Our target is the archaeal protein annotated as photosystem reaction center subunit H, or possibly one domain of it: MIKMLDEISRFSNMQVYTNQGVQLGTVENVVLDVTNSKVDALYISGTNPILVEDSVNLNVPYRWIQAVGDIIILKYFPGKVALKKETEEKVEEE

We start from this antibody Fv, with its heavy chain (HC) and light chain (LC) each numbered sequentially: VH: EVKLVESGGGLGQPGGSLRLSCATSGFTFDYGMNNWARQPPGKALEWLGFIDGYMYITTTEYSASVKGRFTISRDNSQGILYLQMNTLRAEDSATYYCARYDDVGMDYWGQGTSVTVSS VL: DVLMTQTPLSLPVSLGDQASISCRFSQSQSNNVLNNSLEWYLQKSGQSPKLLIYKTSNLASGVPDRFSGSGSGTDFTLKISRVEAEDLGVYYCFQDYNPPFTFGGGTKLEIK

Here is the predicted structure of the unmutated complex.
């Protein structure tokens, strides 16, 4: 049983692109689901401010990945990530 | 146990609105892609759209047939998925299903709720 | 949009026959690999759809091994080695490679 570490280190520093060809950022780390022994997400840094408000780092779930080659291509991504939308929910707080 | 139950179907008027609900349980609602599909009587299944979320990020996608008229949303605290159907048309008459996509496909489906739009 | 064309539309069989259902991806894009995003569903009369096969060839939980899936590129096939009464219904292929996602038009498996 070999090559597991090679696949994780292979993701490091890979560039990530949207399905529209816009650079999203670079893989900094891999998030694992230890309970189910699978990759849960890729942690992306150096994010493009056109796509991500304030260029904050973000996780992209593995199911959004369309292709992995020399670069990573996503199946879909929001037009712009805005981090405050969920704080104005209609449900009573506390 | 993963469970999905649709409700809110019934009779609608052309140009009117209906809101369908899908009550979910047995999984962490914030993880996974939640889909709507429909099936007119005697016809093929049609995918309508999804809402997909991970942590703070939410995205939606829609089929061309409903884009601009239907909106998918969710209430994370109650575990409810919604389909807001505006500008109803006769061709929107169908059984509507919610389905959860888990890593392998849409492996959990509700029983469906019937919508009839009278002419 | 990706168009999924299923053939045949209706497949009359006798119990115990082999059955073969085709799904063709008609997009002429530079991308021609749907293998990780091609699924098959069965909908029995009066029931919700049920996932049978994912990623072209993997059987979903509880699906008997008389079902198999194959294909690559733009052409995919579902086979049933010996049709049983519980296999009757409408079969759909589905792609989740690019939004908008699409079902094929369906193939009704029915008794002669």
């Amino acid at each position: 049983m070999i090559k597991m570490l090679d696949e994780i280190s292979r993701f490091s520093n890979m560039q990530v692109y949207t399905n529209q060809g816009v650079q999203l950022g670079t893989v900094e780390n891999v998030v694992l689901d230890v309970t189910n022994s699978k990759v849960d997400a890729l942690y992306i840094s150096g994010t493009n401010p056109i796509l991500v408000e304030d260029s904050v780092n973000l996780n992209v779930p593995y199911r959004w990945i369309q292709a992995v080659g020399d670069i990573i291509i996503l199946k879909y991504f929001p037009g712009k990530v805005a981090l405050k939308k969920e704080t104005e929910e209609k449900v009573e707080e506390e | 146990e993963v469970k999905l139950v649709e409700s809110g179907g019934g009779l609608g008027q052309p140009g009117g609105s209906l809101r369908l609900s899908c009550a979910t349980s047995g999984f962490t609602f914030d993880y996974g892609m939640n889909n709507w599909a429909r099936q007119p009587p005697g016809k093929a299944l049609e995918w309508l759209g999804f809402i997909d979320g991970y942590m703070y990020i939410t995205t939606t996608e829609y089929s061309a047939s409903v884009k601009g008229r239907f909106t998918i949303s969710r209430d994370n605290s109650q575990g409810i998925l919604y389909l807001q159907m505006n500008t109803l048309r006769a061709e929107d008459s169908a059984t509507y299903y919610c389905a959860r996509y888990d890593d392998v496909g849409m492996d959990y489906w509700g029983q469906g709720t019937s919508v009839t739009v009278s002419s | 949009d990706v168009l999924m064309t299923q053939t045949p539309l209706s497949l009359p069989v006798s119990l115990g026959d082999q059955a073969s259902i085709s799904c063709r991806f008609s997009q002429s894009q530079s991308n021609n690999v749907l293998n990780n995003s091609l699924e098959w569903y069965l909908q029995k009369s009066g029931q919700s759809p049920k996932l049978l096969i994912y990623k072209t060839s993997n059987l979903a939980s509880g699906v008997p091994d008389r079902f198999s899936g194959s294909g690559s590129g733009t052409d995919f096939t579902l086979k049933i080695s010996r049709v049983e009464a519980e296999d009757l219904g409408v079969y759909y292929c589905f792609q989740d490679y690019n939004p908008p996602f699409t079902f094929g038009g369906g193939t009704k498996l029915e008794i002669k």

All the structures and binding effects here are model predictions, so experiments might tell a different story.

We begin with LC Y97H, and this binder should bind the target about as avidly as the starting one. In CDR-L3, the tyrosine lies against target Q66 and makes a backbone hydrogen bond to it. Histidine does both as well, so a smaller ring seems to suffice. The starting sequence remains our working design.

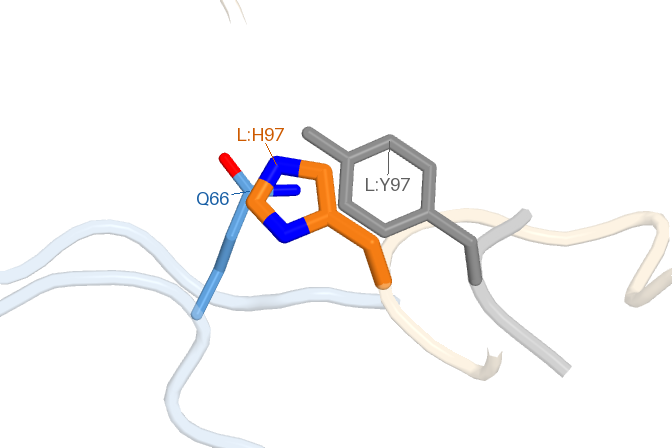
LC Y97H beside target Q66, with the old side chain in gray, the new one in orange and target residues in blue. Only one of the repeated predictions is pictured each time, with dashes for its possible hydrogen bonds; the text follows the consensus of the predictions, so the two can differ.

Step two is HC T59W/LC N98Q/LC P99Q, which, per the model, probably impairs recognition. In CDR-H2, the threonine sits against target W64, Y76 and P78, whereas the bulky tryptophan meets F77 and P78 in a shifted pose. LC Q98 loses the asparagine's hydrogen bond to target Q66, and LC Q99 only grazes target Y76. Any of these could contribute, and we keep none.

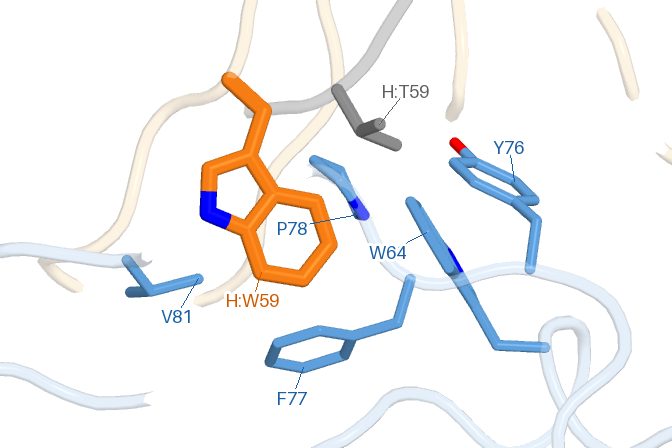
HC T59W with target W64, Y76, F77, P78 and V81.

For the LC L34V variant in step three, predicted affinity rises. The leucine in CDR-L1 has no lasting contact with the target. Valine nestles against target M4, Y62, I65 and V68, and its backbone hydrogen-bonds to that of Q66. Nearby, LC N32 gains a backbone hydrogen bond to target V68. The shorter, branched side chain may let the loop settle onto this hydrophobic patch. This becomes the working design.

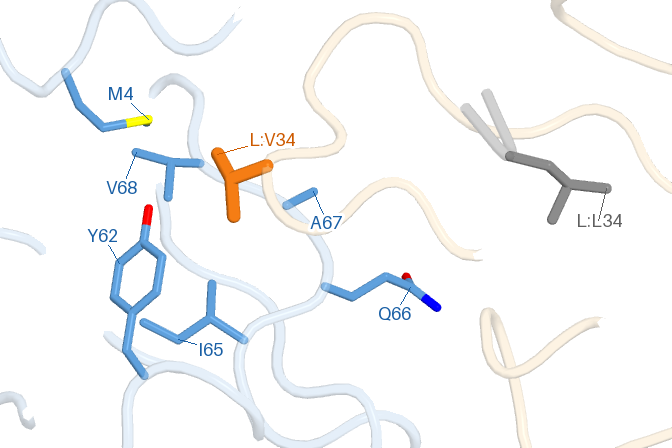
LC L34V with target M4, Y62, I65, Q66 and V68, the old binder overlaid on the new pose.

In step four, HC Y31D/M33Q/Y56G is predicted to be beneficial for binding. At HC 33, in CDR-H1, methionine rests on target Y76, and glutamine offers it a hydrogen bond instead. The two departing tyrosines only brush the target, so there is little contact to lose. HC Y101 also comes to lie against target R63. The new hydrogen bond is an appealing explanation, but we cannot separate the replacements. All three go forward.

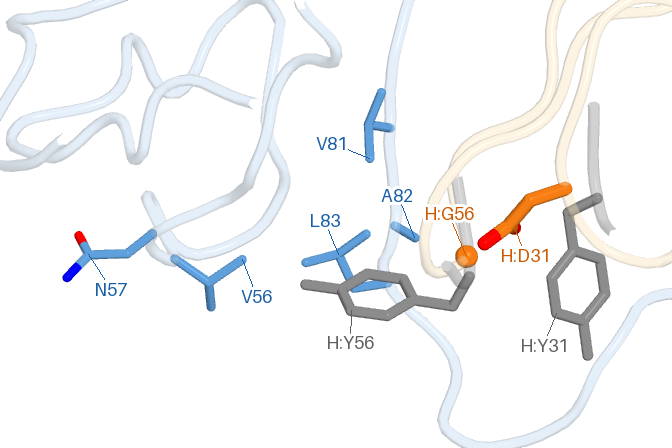
HC Y56G and HC Y31D, with target V56, N57, V81, A82 and L83.

Step five applies HC F29V, which yields a binder predicted to be equivalent to the working design. Neither side chain holds a contact with the target from this CDR-H1 position, consistent with the lack of effect. The working design stands.

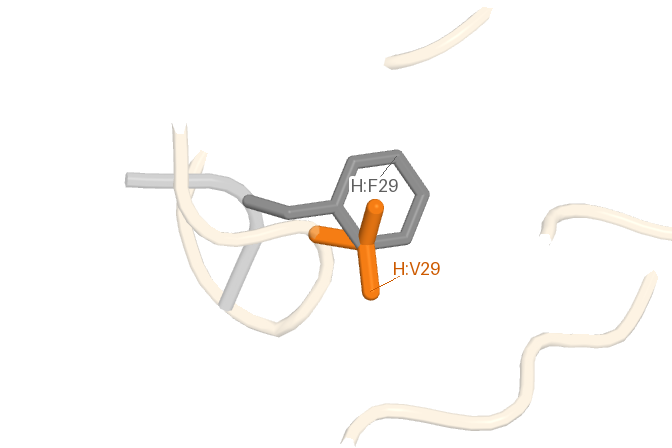
HC F29V, with no target residue near enough to draw.

Step six, HC Y54S/LC N58F/LC P99N, brings a large loss in computed affinity. HC Y54, in CDR-H2, covers target A41, N59 and P61 and hydrogen-bonds to D40. Serine keeps only P61, while finding a hydrogen bond to target R63. LC F58 reaches target I2, but LC N99 lets go of target Y76. The pose moves, and HC D52 loses its hold on target W64. The new contacts apparently cannot repay those losses, and we discard the set.

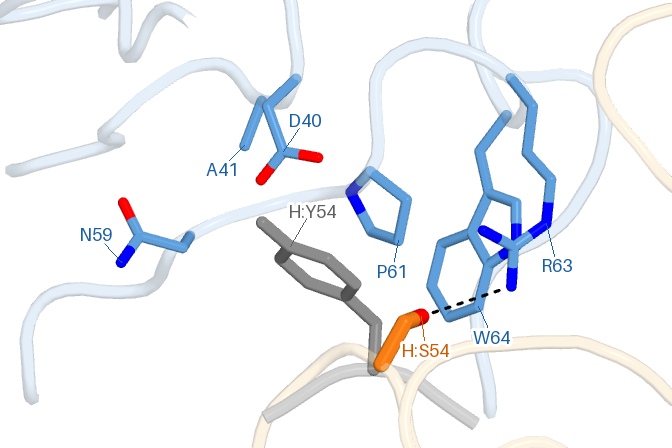
HC Y54S with target D40, A41, N59, P61, R63 and W64.

In step seven, the binder with HC Q33E/HC Y54R/LC Y97L should bind less avidly than the working design. HC E33 forms a salt bridge with target R63, but in the altered pose HC D52 loses its own, so the charge pair has merely changed hands. HC R54 retains only target P61, and LC L97 hardly reaches target Q66. We keep the previous residues.

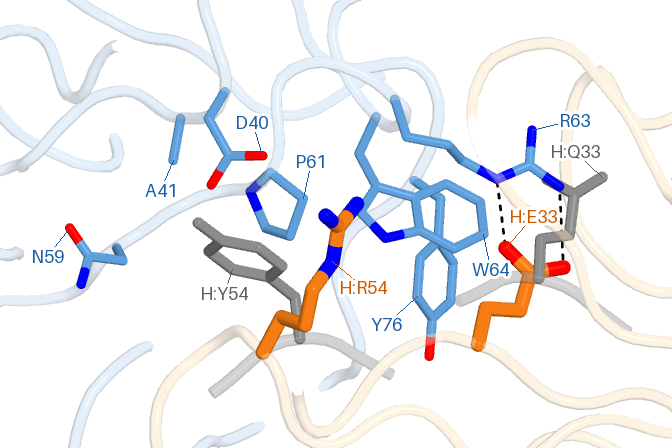
HC Y54R and HC Q33E, with target D40, N59, P61, R63, W64 and Y76.

Step eight is HC F50Y/LC Y54N/LC Y97R, and the model says it probably impairs recognition severely. HC 50 still lies on target Y76, and the framework position LC 54 makes no stable contact either way. The clearest change is that LC R97 gives up the packing and backbone hydrogen bond at target Q66, while bringing a positive charge near target K75. That is a plausible cause, though it is not isolated. Nothing carries over.

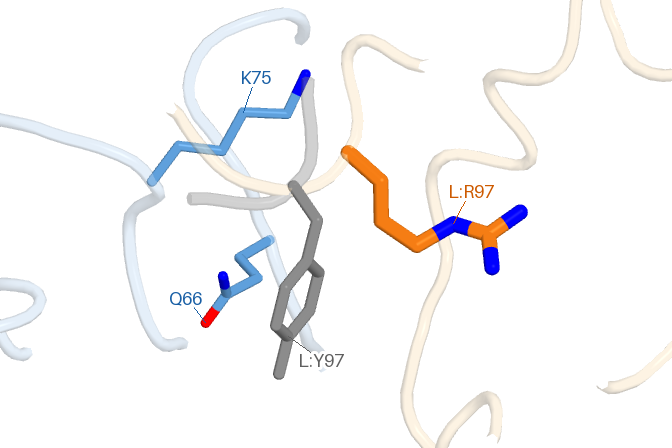
LC Y97R with target Q66 and K75.

For the HC D52L/LC N36H/LC S37P variant in step nine, predicted affinity falls steeply. The model cannot place this binder reliably, so we have no new contacts to read. We do know what is removed: HC D52 pairs with target R63 and hydrogen-bonds to W64 and Y76, and leucine's side chain can do none of that. The CDR-L1 residues have little contact to lose, although proline could distort their loop. We stay with the working design.

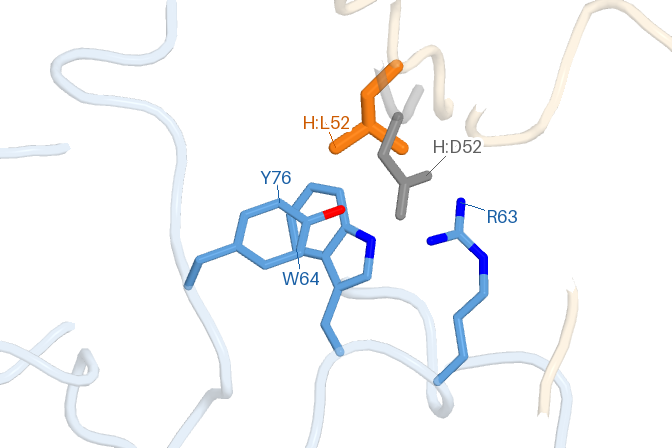
HC D52L with target R63, W64 and Y76.

At step ten, HC Y54F/M55Q/Y101E is predicted to be very harmful to binding. HC F54 keeps the ring's packing without the hydrogen bond to target D40, and HC Q55 adds hydrogen bonds to target N59. But HC E101, in CDR-H3, only skims target R63 despite its complementary charge. The pose shifts, and both HC Q33 and HC D52 lose their hydrogen bonds to target Y76, which may be the greater cost. We set these aside.

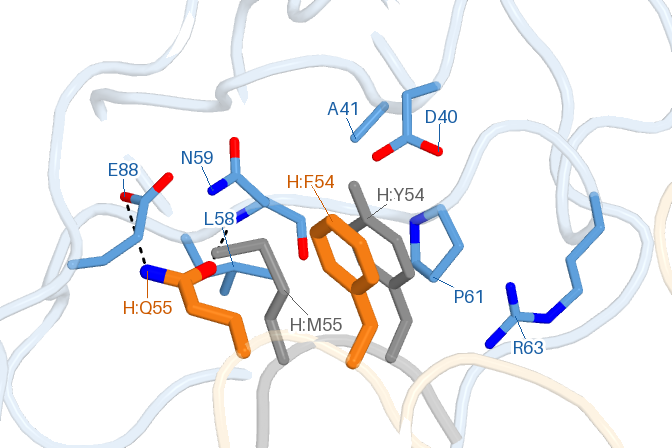
HC Y54F and HC M55Q, with target D40, A41, L58, N59, P61 and R63.

Step eleven applies HC Y54L/HC T59I/LC P99S and yields a much looser binder in the model. HC L54 lies on target N59, V60 and P61, leaving D40 and A41. HC I59 keeps target W64 and P78 but loses Y76, although LC S99 still touches it. As the pose changes, neighbouring HC residues also lose packing on target W64 and Y76. A poorer fit around those rings may be responsible, and the working design is unchanged.

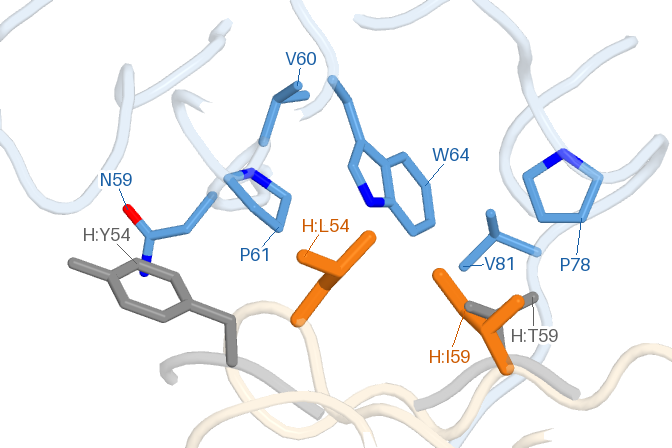
HC Y54L and HC T59I with target N59, V60, P61, W64 and P78, the old binder overlaid on the new pose.

Step twelve, HC Y54F alone, gives essentially no change in computed affinity. The hydrogen bond to target D40 goes and the pose shifts, yet the ring still covers target A41, N59 and P61, and now V60. So the hydroxyl looks dispensable, and the loss in step ten probably involves the other replacements. With no gain, we keep tyrosine.

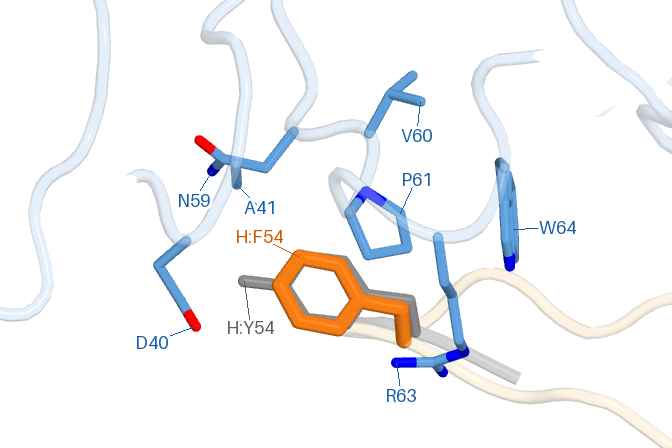
HC Y54F with target D40, A41, N59, V60 and P61.

In step thirteen, the binder with HC I51T/HC T58D/LC K55H should bind less avidly than the working design. HC 58 trades a glancing touch on target P78 for contact with K84, and the pose moves. The other two positions have no persistent target contact before or after. The contacts do not explain this result, and we drop the set.

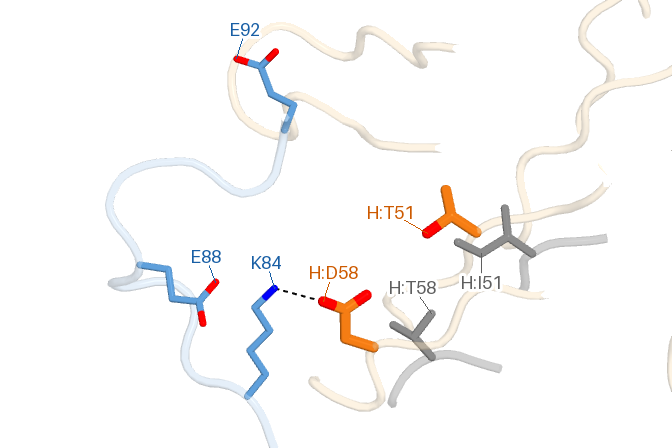
HC T58D and HC I51T, with target K84, E88 and E92.

Step fourteen is HC I51F/HC T59E/LC N58D, which, per the model, probably leaves recognition intact. HC E59 gives up target W64 but stays against Y76 and P78, while HC E61 loses its contact with target Y76. The other two replacements remain away from the target. HC 59 can evidently accept a longer, charged side chain in this combination, but we have no gain to carry forward.

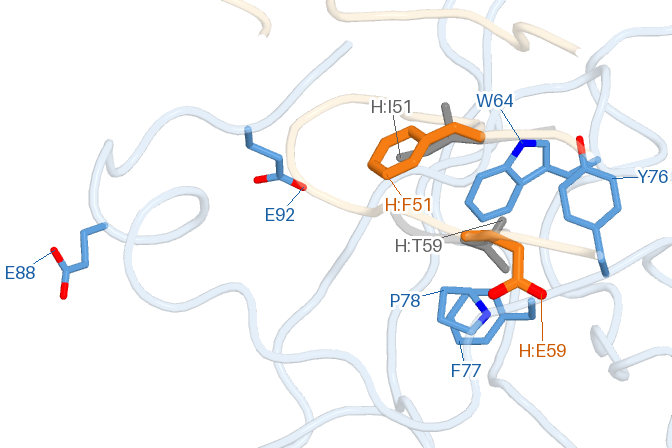
HC T59E and HC I51F, with target W64, Y76, F77 and P78.

For the HC Q33W variant in step fifteen, predicted affinity falls sharply. Tryptophan exchanges the hydrogen bond to target Y76 for packing against R63, W64 and Y76. The pose shifts and new hydrogen bonds appear elsewhere, but HC G53 loses its backbone bond to target R63, and HC D52 and HC I57 lose packing on target W64 and L58, respectively. The large ring seems to pry CDR-H2 out of place. Glutamine stays.

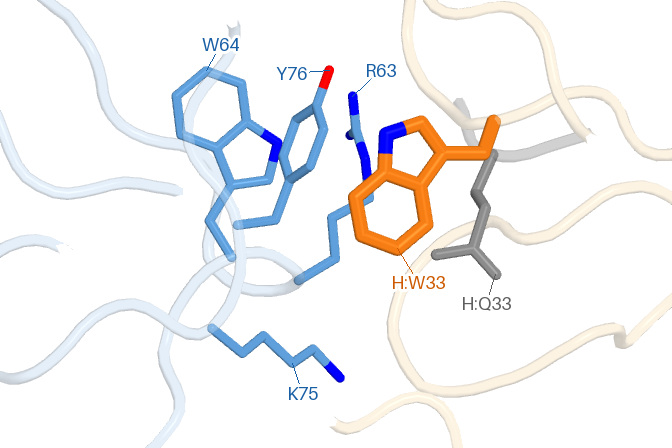
HC Q33W with target R63, W64, K75 and Y76.

In step sixteen, HC F29V/LC S37D/LC P99V is predicted to be beneficial for binding. LC S37 only just reaches target K75, whereas aspartate forms a salt bridge with it. LC V99 preserves proline's packing on target Y76. HC V29 makes no contact and was neutral alone, so the gain probably comes from the LC pair. The salt bridge is the natural candidate, though valine may share the credit. All three enter the working design.

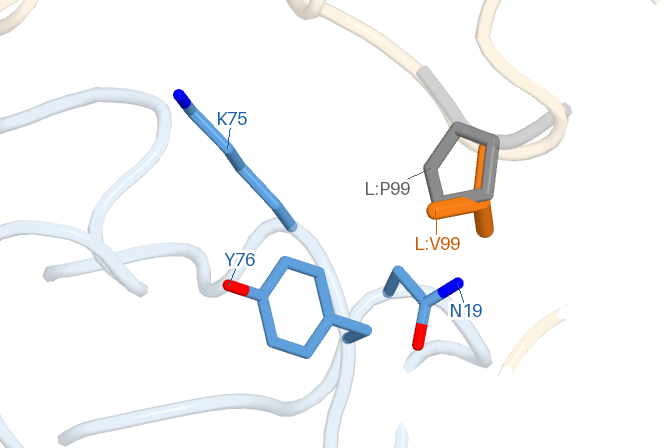
LC P99V with target N19, K75 and Y76.

Step seventeen applies LC S30T, which yields a binder predicted to match the working design. This CDR-L1 serine only grazes target A67, and threonine makes no regular contact, so little seems to be at stake. We keep serine.

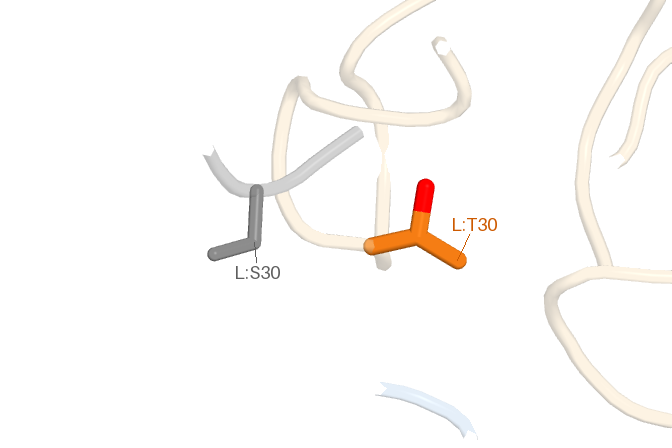
LC S30T, the old binder overlaid on the new pose, with no target residue near enough to draw.

The best design overall is therefore the one from step sixteen, carrying HC F29V/Y31D/M33Q/Y56G and LC L34V/S37D/P99V. It has a confidently modelled interface and is predicted to bind far better than our starting point.

Here is its sequence: VH: EVKLVESGGGLGQPGGSLRLSCATSGFTVDDGQNNWARQPPGKALEWLGFIDGYMGITTTEYSASVKGRFTISRDNSQGILYLQMNTLRAEDSATYYCARYDDVGMDYWGQGTSVTVSS VL: DVLMTQTPLSLPVSLGDQASISCRFSQSQSNNVVNNDLEWYLQKSGQSPKLLIYKTSNLASGVPDRFSGSGSGTDFTLKISRVEAEDLGVYYCFQDYNVPFTFGGGTKLEIK

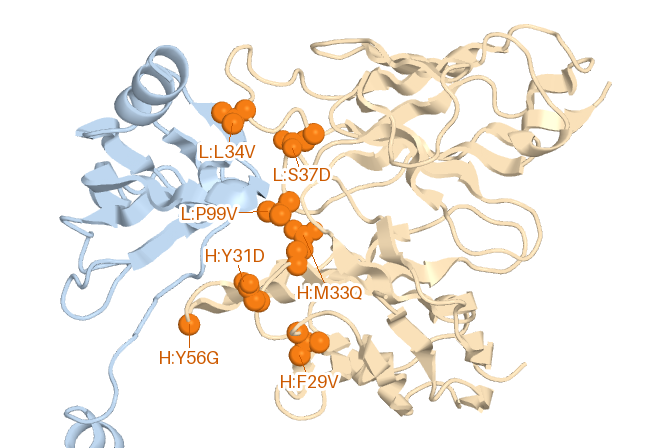
The whole final complex, with the target in pale blue, the binder in pale orange and side chains that differ from the start as orange spheres.

So what does this target want? The predictions favor a binder seated closely on target R63, W64 and Y76. That means aspartate at HC 52 for the salt bridge and hydrogen bonds, and a modestly sized hydrogen-bonding side chain, glutamine, at HC 33. Around them, HC F50, HC I57, HC T59 and LC V99 supply packing on the target's aromatic rings. HC 54 does best with a ring over target A41, N59 and P61, and either tyrosine or phenylalanine serves. Further out, HC D103 pairs with target K38.

On the LC side, the predictions favor a compact valine at LC 34 against target Y62, I65 and V68, and acidic side chains at LC 37 and LC 96 facing target K75. Target Q66 is well met by tyrosine or histidine at LC 97, with asparagine at LC 98.

The clearest thing to avoid is tryptophan at HC 33. With less certainty, since they were tried only in combinations, the predictions also disfavor leucine at HC 52, non-aromatic residues at HC 54, tryptophan at HC 59, and leucine or arginine at LC 97. Above all, be wary of a new contact that comes at the price of the existing hold on target R63, W64 and Y76.